# Fitting a nanobody to the helices of Cmr5

The surface this nanobody covers is mostly helical, formed where stretches from the two ends of the target's chain lie together. Aromatic rings and small alanines give it a greasy middle, with charged and polar side chains around them. The target is Cmr5, a subunit of the CRISPR Cmr complex from Archaeoglobus fulgidus.

Target sequence: MDIREIEQERASFAFKVVSDIKDKYSQNKKVQGKYSSYAEKAPTIILNNGLGATLAFFLSKLEKPIDDVDYKSINPESFGNAENIAYAFLYKHLSTWLAEGNGKDSAFSGLTNGEDPLKYIMEKTAIDVAISTEEALSILNWIKKFAKAMLEEEL

Starting nanobody: EVQLVESGGGLVQPGGSLTLSCAASGFTFEIGSMAWYRQAPGKKRELVAFILPYGTPFYMDSVKGRFTISRDNAKNSVYLQMNSLRAEDTAVYYCAADNHYGDDSSWGQGTLVTVSS

Predicted starting complex, target first:
Amino acid sequence: MDIREIEQERASFAFKVVSDIKDKYSQNKKVQGKYSSYAEKAPTIILNNGLGATLAFFLSKLEKPIDDVDYKSINPESFGNAENIAYAFLYKHLSTWLAEGNGKDSAFSGLTNGEDPLKYIMEKTAIDVAISTEEALSILNWIKKFAKAMLEEEL
Amino acid sequence: EVQLVESGGGLVQPGGSLTLSCAASGFTFEIGSMAWYRQAPGKKRELVAFILPYGTPFYMDSVKGRFTISRDNAKNSVYLQMNSLRAEDTAVYYCAADNHYGDDSSWGQGTLVTVSS
């Protein structure tokens, strides 16, 4: 894959998911602010603790068992407070990118062939985990850029 | 050290057109993404359009279909073509490099666009 193609895929995905937050929560600066803050901090948490621990931490905010985790079943809009909503969106966005990218017909269709990334990395080699971690950092760099540029800050 | 100089602003009637330019100096332009932001009186600075190093553009909904961002890497320049201008487009417009958004000390003076009858 051309490095220009994957950067375009990352930027397109990040713009889409951040735009979705802005549209759905245009009247809720707290959700927007929490999502932006968590996306900004996530790369540091990954670098300090690893991708697996970071995903598990996000999932712990959703109180779901690790053994049955499926990012596809998560409905962030169903949660009652801004913090849980924001973690749910961030987990779902990051997991969707790692599992599916922009879909089967795109230049980047994910790393895990639709499997939940936390389940995927728990069963894979150190090299597979490293590849997934680098991609997570790359997409989060775009997500945090667009979140900072487009979303309202919490008061 | 990067310096960004915006130009091309002015007074224009609703429905009119205007082209803004941004010239970069002191840095390799083609390495980074570029953006246009704007700040209306009493409002916070907001993203208008964003462009990747190889030319893929992104637009906020408020300007989509009316504004076109482009770049000329050979001239270290980025442009904003603004068509079908409206009163709500009145603002000071700023260009920004990949690593400058959010830091008030790194913004240039901008170029004022006033849309008025």

Every structure and binding outcome here is computed, not measured. Numbering runs sequentially along each chain and follows no antibody scheme. Each design changes the best binder so far, called the reference, and is compared with it.

At the start, the binder's CDR2 loop lays F50, L52 and F58 across target A11, F15, W142 and F146. Framework residues L47 and M60 meet target A149 and M150, while D98 and Y101 in CDR3 reach the target's lysines.

## Design 1: T56S/Y101T

Assuming the binder acquires T56S/Y101T, the complex is predicted to be less stable. In the reference, T56 hydrogen bonds to target Q8, and Y101 lies against target K145 and K148. Smaller side chains may cover these residues less well, but the variant has no reliable placement in which to check.

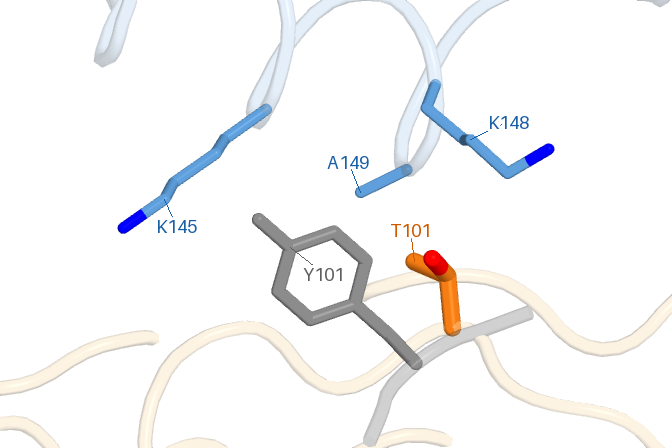
Y101T near target K145, K148 and A149, with the old side chain gray, the new one orange and target residues blue. Only one of the repeated predictions is pictured each time, with dashes for its possible hydrogen bonds; the text follows the consensus of the predictions, so the two can differ.

## Design 2: Y54D/F58L

The thing to know about Y54D/F58L is that it leaves the predicted interaction about the same. Position 54 trades contact with target R4 for a hydrogen bond to Q8. Leucine at 58 keeps target A11 and F15 and exchanges S12 for F146, suggesting that this hydrophobic spot does not require a ring. Neither change is carried forward.

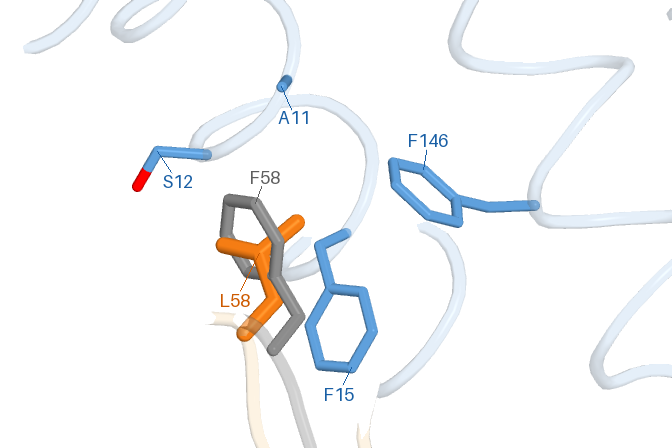
F58L with target A11, S12, F15 and F146.

## Design 3: S33L/D98W

Assessed for binding, the S33L/D98W variant is predicted to bind less strongly than the reference. S33 only grazes target W142, whereas D98 forms a salt bridge with target K145. Tryptophan removes that charge and adds considerable bulk. Either could hurt, though the new arrangement is uncertain and S33L may share the blame.

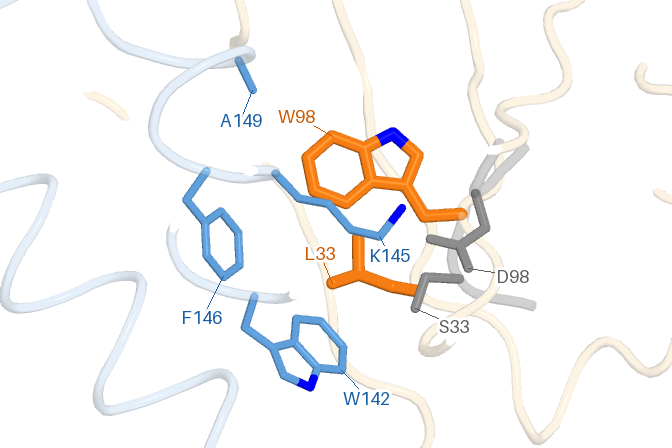
D98W and S33L beside target W142, K145, F146 and A149.

## Design 4: F58R/D98E

Relative to the reference, F58R/D98E probably binds worse, according to the prediction. No dependable pose emerges. Arginine brings a charge to where F58 covers target A11, S12 and F15, plausibly a poor match for a largely nonpolar patch. Glutamate keeps the charge that pairs with target K145 but alters its reach.

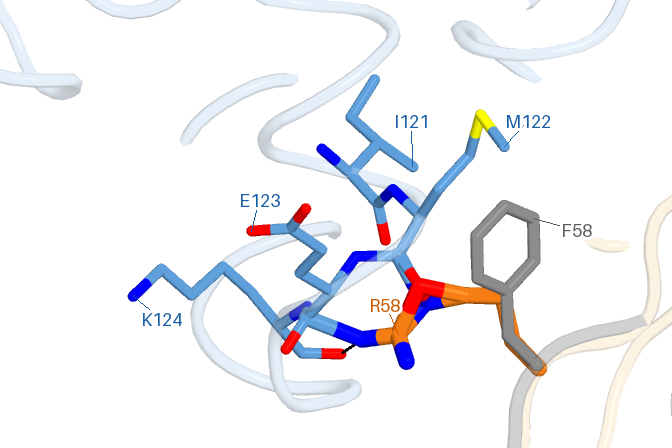
F58R with target I121, M122, E123 and K124, the old binder overlaid on the new pose.

## Design 5: L52Q/F58M/Y59I

Carrying L52Q/F58M/Y59I, the binder is expected to attach less firmly. L52 sits against target Q8, A11 and W142, and F58 against F15, which Y59 hardly reaches. A polar glutamine and a flexible methionine may loosen this hydrophobic cover, although their own contacts cannot be assigned.

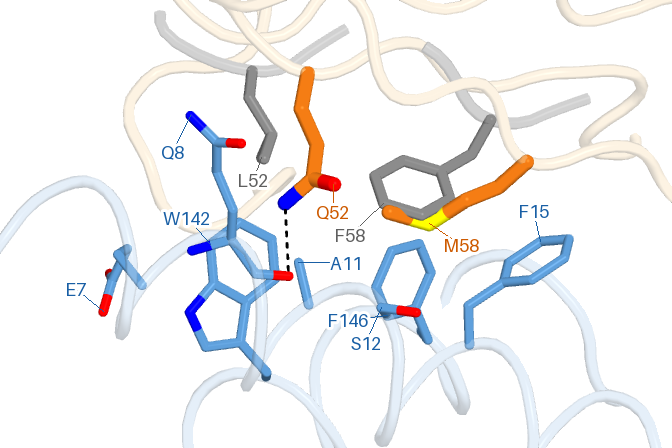
F58M and L52Q among target E7, Q8, A11, S12, F15, W142 and F146.

## Design 6: Y59I/D98V

After Y59I/D98V, the modelled binder holds on more loosely than the reference does, and its position is unclear. Valine cannot replace the salt bridge from D98 to target K145. Y59 has little target contact to lose, so any cost there may come through the nanobody's own structure.

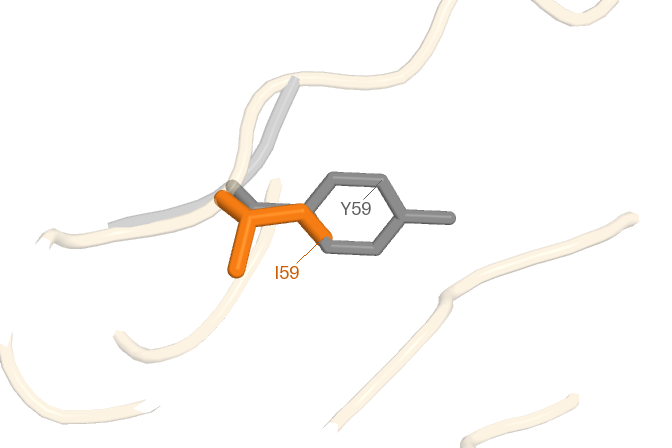
Y59I, with no target residue close enough to draw.

## Design 7: Y54D/F58Q

If the binder takes on Y54D/F58Q, the computed complex is less stable, with no trustworthy geometry. Design 2 also carries Y54D and holds level, so the difference lies in glutamine versus leucine at 58. The patch around target A11 and F15 appears to prefer a hydrocarbon to an amide, which gives up favorable bonds to water when buried.

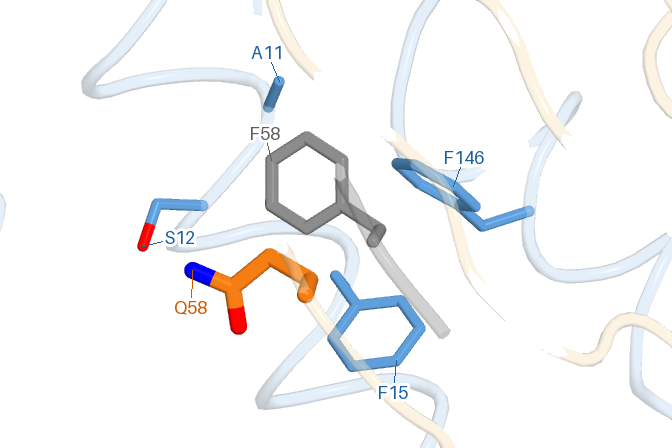
F58Q with target A11, S12, F15 and F146.

## Design 8: F58L/Y101S

The point about F58L/Y101S is that it leaves predicted binding essentially unchanged. L58 retains target F15, while S101 loses the tyrosine's packing and merely brushes target K148. Binder Y54 gains hydrogen bonds to target R4 and Q8 as T56 lets go of Q8. The ring at 101 seems dispensable here, and the starting design remains the reference.

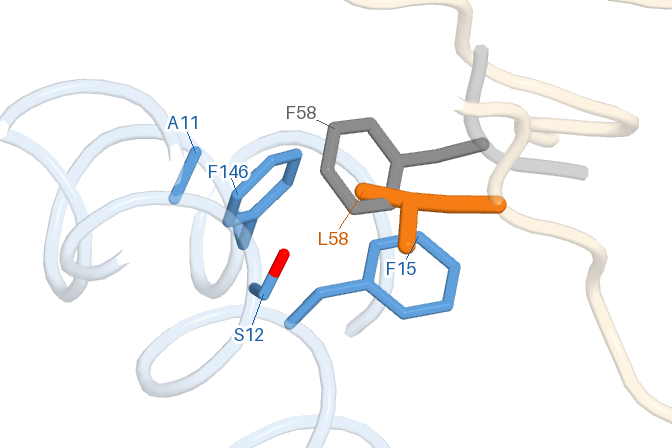
F58L beside target A11, S12, F15 and F146.

## Design 9: F58L/D98L/Y101T

For the F58L/D98L/Y101T variant, computed binding is weaker than for the reference. Design 8 tolerates L58 alongside a small residue at 101, so suspicion falls on removing the salt bridge between D98 and target K145. That remains an inference, since the pose is unresolved and threonine at 101 could also contribute.

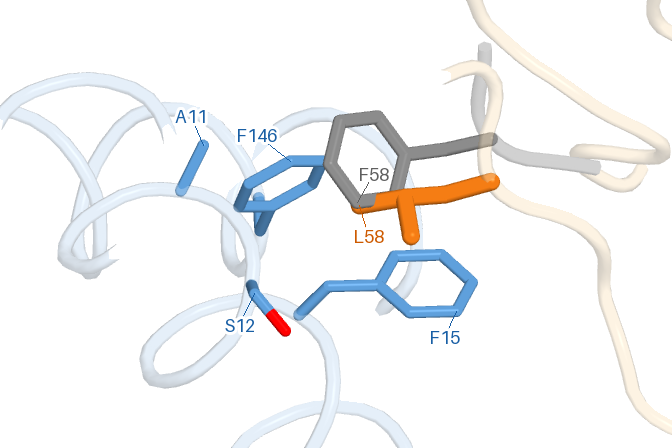
F58L near target A11, S12, F15 and F146.

## Design 10: L52N/F58Q/Y59F

Compared with the reference, L52N/F58Q/Y59F is predicted to bind worse. Amides replace the hydrophobic side chains that cover target A11, F15 and W142, and the binder finds no convincing placement. This agrees with design 7, though the effects of the individual changes cannot be separated.

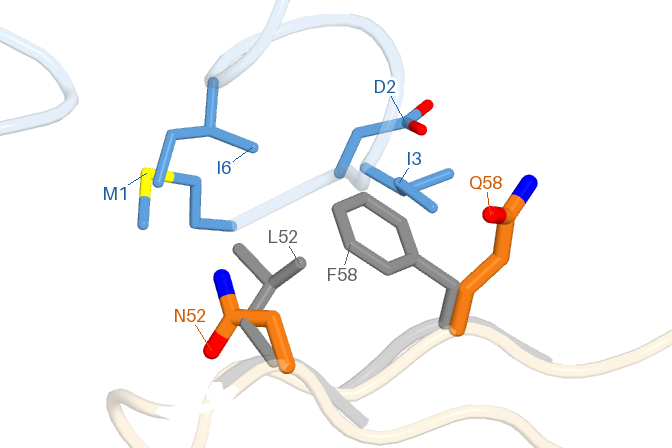
F58Q and L52N with target M1, D2, I3 and I6, the old binder overlaid on the new pose.

## Design 11: I31D/S33Y/H100P

Carrying I31D/S33Y/H100P, the binder is predicted to attach far more firmly. Neither I31 nor H100 has a steady target contact, and S33 only skims W142. Now D31 forms a salt bridge with target R4. Y33 lies against target E7, Q8, A11 and W142 and hydrogen bonds to the Q8 backbone. P100 rests on target E7 and W142, with a backbone hydrogen bond to N141.

The pose shifts too: binder L47 gains target F15 and F146, while L52 leaves A11 and W142. The gain plausibly comes from putting nearly idle positions to work, but no single change can claim it. This becomes the reference.

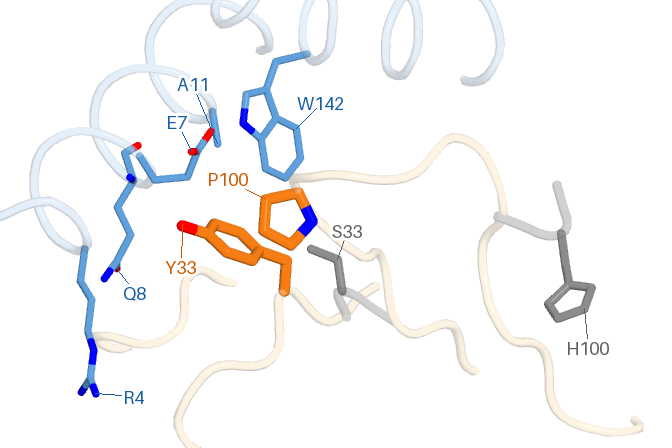
S33Y and H100P with target R4, E7, Q8, A11 and W142.

## Design 12: F50V/P53N/Y54L

After F50V/P53N/Y54L, the binder is expected to hold on far more loosely than the reference. F50 spans target A11, F15, W142 and F146, and valine is probably too short to do the same. P53 and Y54 both touch target Q8, and replacing proline may also relax the loop. The new contacts are too uncertain to read.

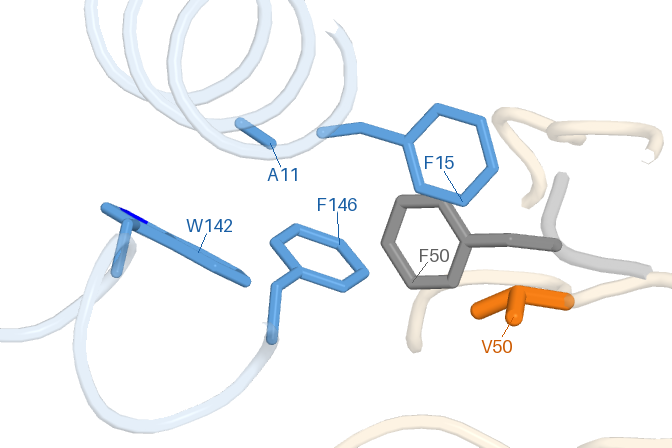
F50V with target A11, F15, W142 and F146.

## Design 13: Y33F/D98L

Assuming the binder acquires Y33F/D98L, the modelled complex is more stable. F33 loses the hydrogen bond to the backbone of target Q8 but keeps the ring's packing. D98 has no steady target contact in the reference, whereas L98 meets target W142 and F146.

D98L also appears in design 9, where it removes a salt bridge. In the shifted pose that bridge is already gone, which may explain the different result. Both changes carry forward into the new reference.

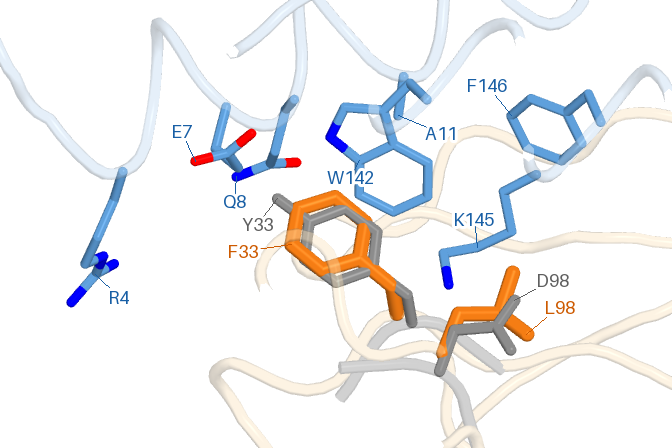
Y33F and D98L among target R4, E7, Q8, A11, W142, K145 and F146.

## Design 14: F33L/F58D/P100Y

What matters about F33L/F58D/P100Y is that it greatly weakens the predicted interaction, leaving no credible pose. F33 and P100 both fit against target E7 and W142, and shrinking one while enlarging the other may spoil that fit. Aspartate at 58 also puts a charge where a ring meets target F15.

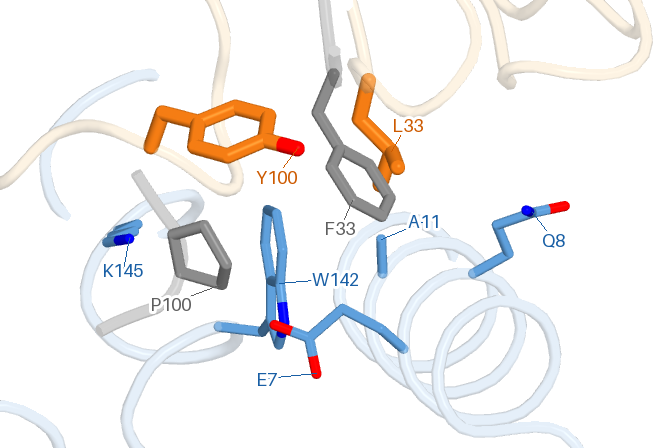
F33L and P100Y near target E7, Q8, A11, W142 and K145.

## Design 15: F33Y/F58L

When F33Y/F58L is assessed, it is predicted to bind about as strongly as the reference. L58 keeps the phenylalanine's contacts with target S12 and F15. Y33 touches target Q8 and W142 but loses E7 and A11, and binder D31 loses its salt bridge to R4. A new hydrogen bond from binder Y54 to target D2 may partly compensate. The reference stays.

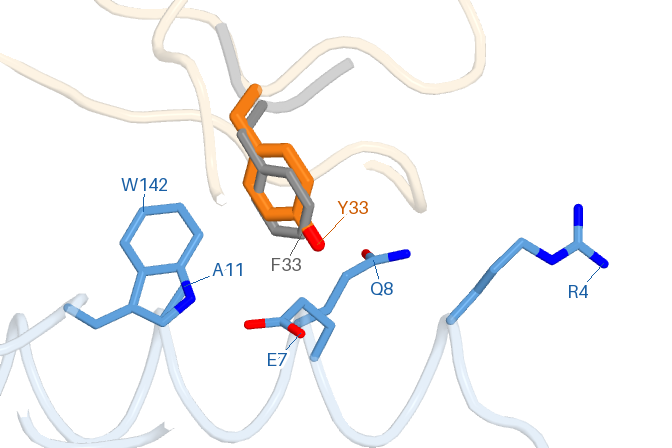
F33Y with target R4, E7, Q8, A11 and W142.

## Design 16: F33Y/Y54D/F58L

Relative to the reference, F33Y/Y54D/F58L probably binds slightly better in the prediction. Y33 hydrogen bonds to the backbone of target Q8, and L58 stays on F15. D54 keeps the tyrosine's backbone hydrogen bond and packing with target Q8 but drops its contact with E5.

Only Y54D separates this from design 15. A negative charge may suit the neighborhood of target R4, although the contacts do not clearly explain the small gain. This design becomes the reference.

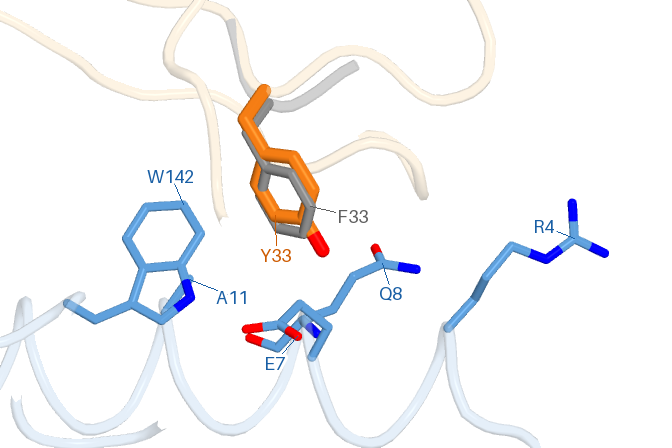
F33Y beside target R4, E7, Q8, A11 and W142.

## Design 17: L58W/L98S/N99Q

With L58W/L98S/N99Q, the binder is expected to attach far less firmly, and where it sits is uncertain. Tryptophan may be too large for the place L58 occupies beside target F15. Serine removes a hydrophobic side chain lightly touching target W142 and F146, and changing N99 could disturb its backbone hydrogen bond to target K145.

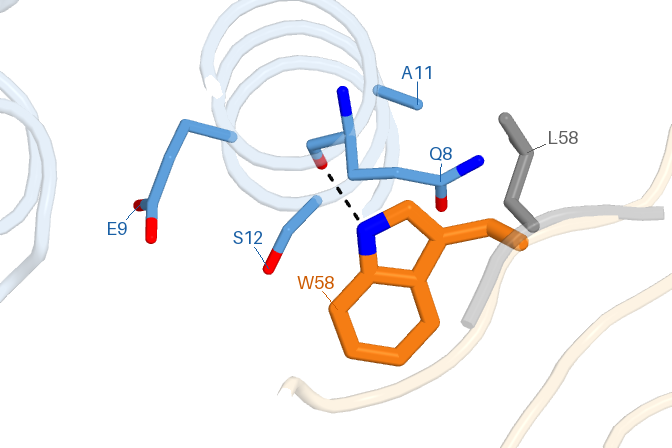
L58W with target Q8, E9, A11 and S12, the old binder overlaid on the new pose.

## Design 18: F50Y/P53Y/P100V

After F50Y/P53Y/P100V, the binder's computed hold is far looser than the reference's. Tyrosine adds a hydroxyl where F50 sits among target A11, F15, W142 and F146. The prolines against target Q8 (P53) and against E7 and W142 (P100) also go. Buried polarity and altered loop shapes are both plausible causes, with no reliable structure to decide between them.

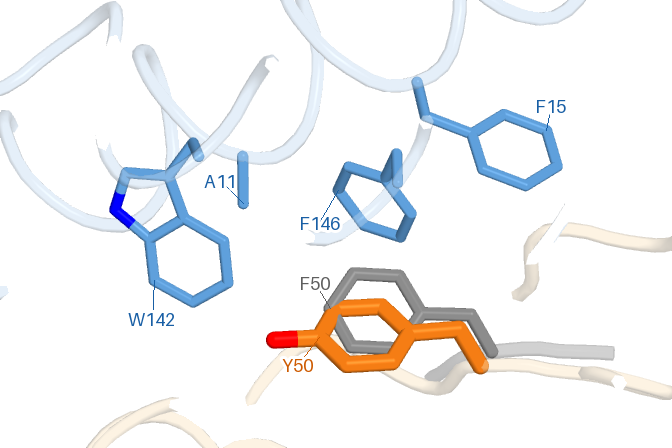
F50Y with target A11, F15, W142 and F146.

## What Cmr5 wants from a binder

Design 16 ranks best overall, with a confidently modelled interface and far better predicted binding than the start. It differs from the start by I31D/S33Y/Y54D/F58L/D98L/H100P.

Final sequence: EVQLVESGGGLVQPGGSLTLSCAASGFTFEDGYMAWYRQAPGKKRELVAFILPDGTPLYMDSVKGRFTISRDNAKNSVYLQMNSLRAEDTAVYYCAALNPYGDDSSWGQGTLVTVSS

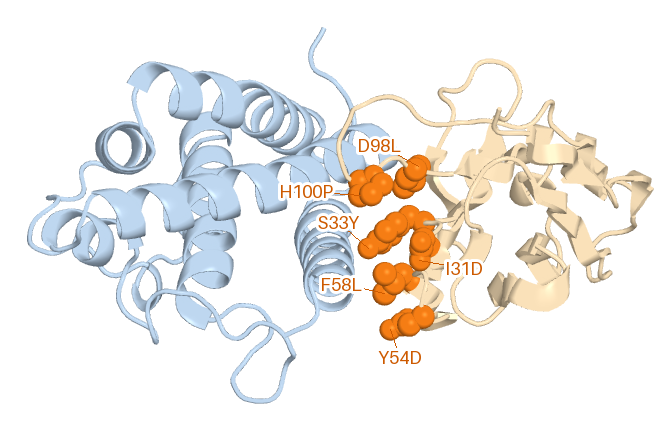
The whole final complex, with the target pale blue, the binder pale orange and side chains that differ from the start as orange spheres.

The predictions favor a hydrophobic center over target A11, F15, W142 and F146. On the binder, that means phenylalanine at 50, tyrosine or phenylalanine at 33, and leucine or phenylalanine at 58, supported by framework L47 and M60. Leucine suits 98 in the pose that comes with D31, an aromatic 33 and P100.

Around the edge, the favored design pairs D31 with target R4 and D103 with target K144. It sets P100 against target E7 and W142, and P53 and D54 against Q8, with only a slight preference for that aspartate.

The predictions argue against polar or charged residues at 58, and against disturbing D98 while it pairs with target K145. Methionine or tryptophan at 58, leucine at 33, amides at 52, and replacements for F50, P53 or P100 also look best avoided, though each is seen only alongside other changes.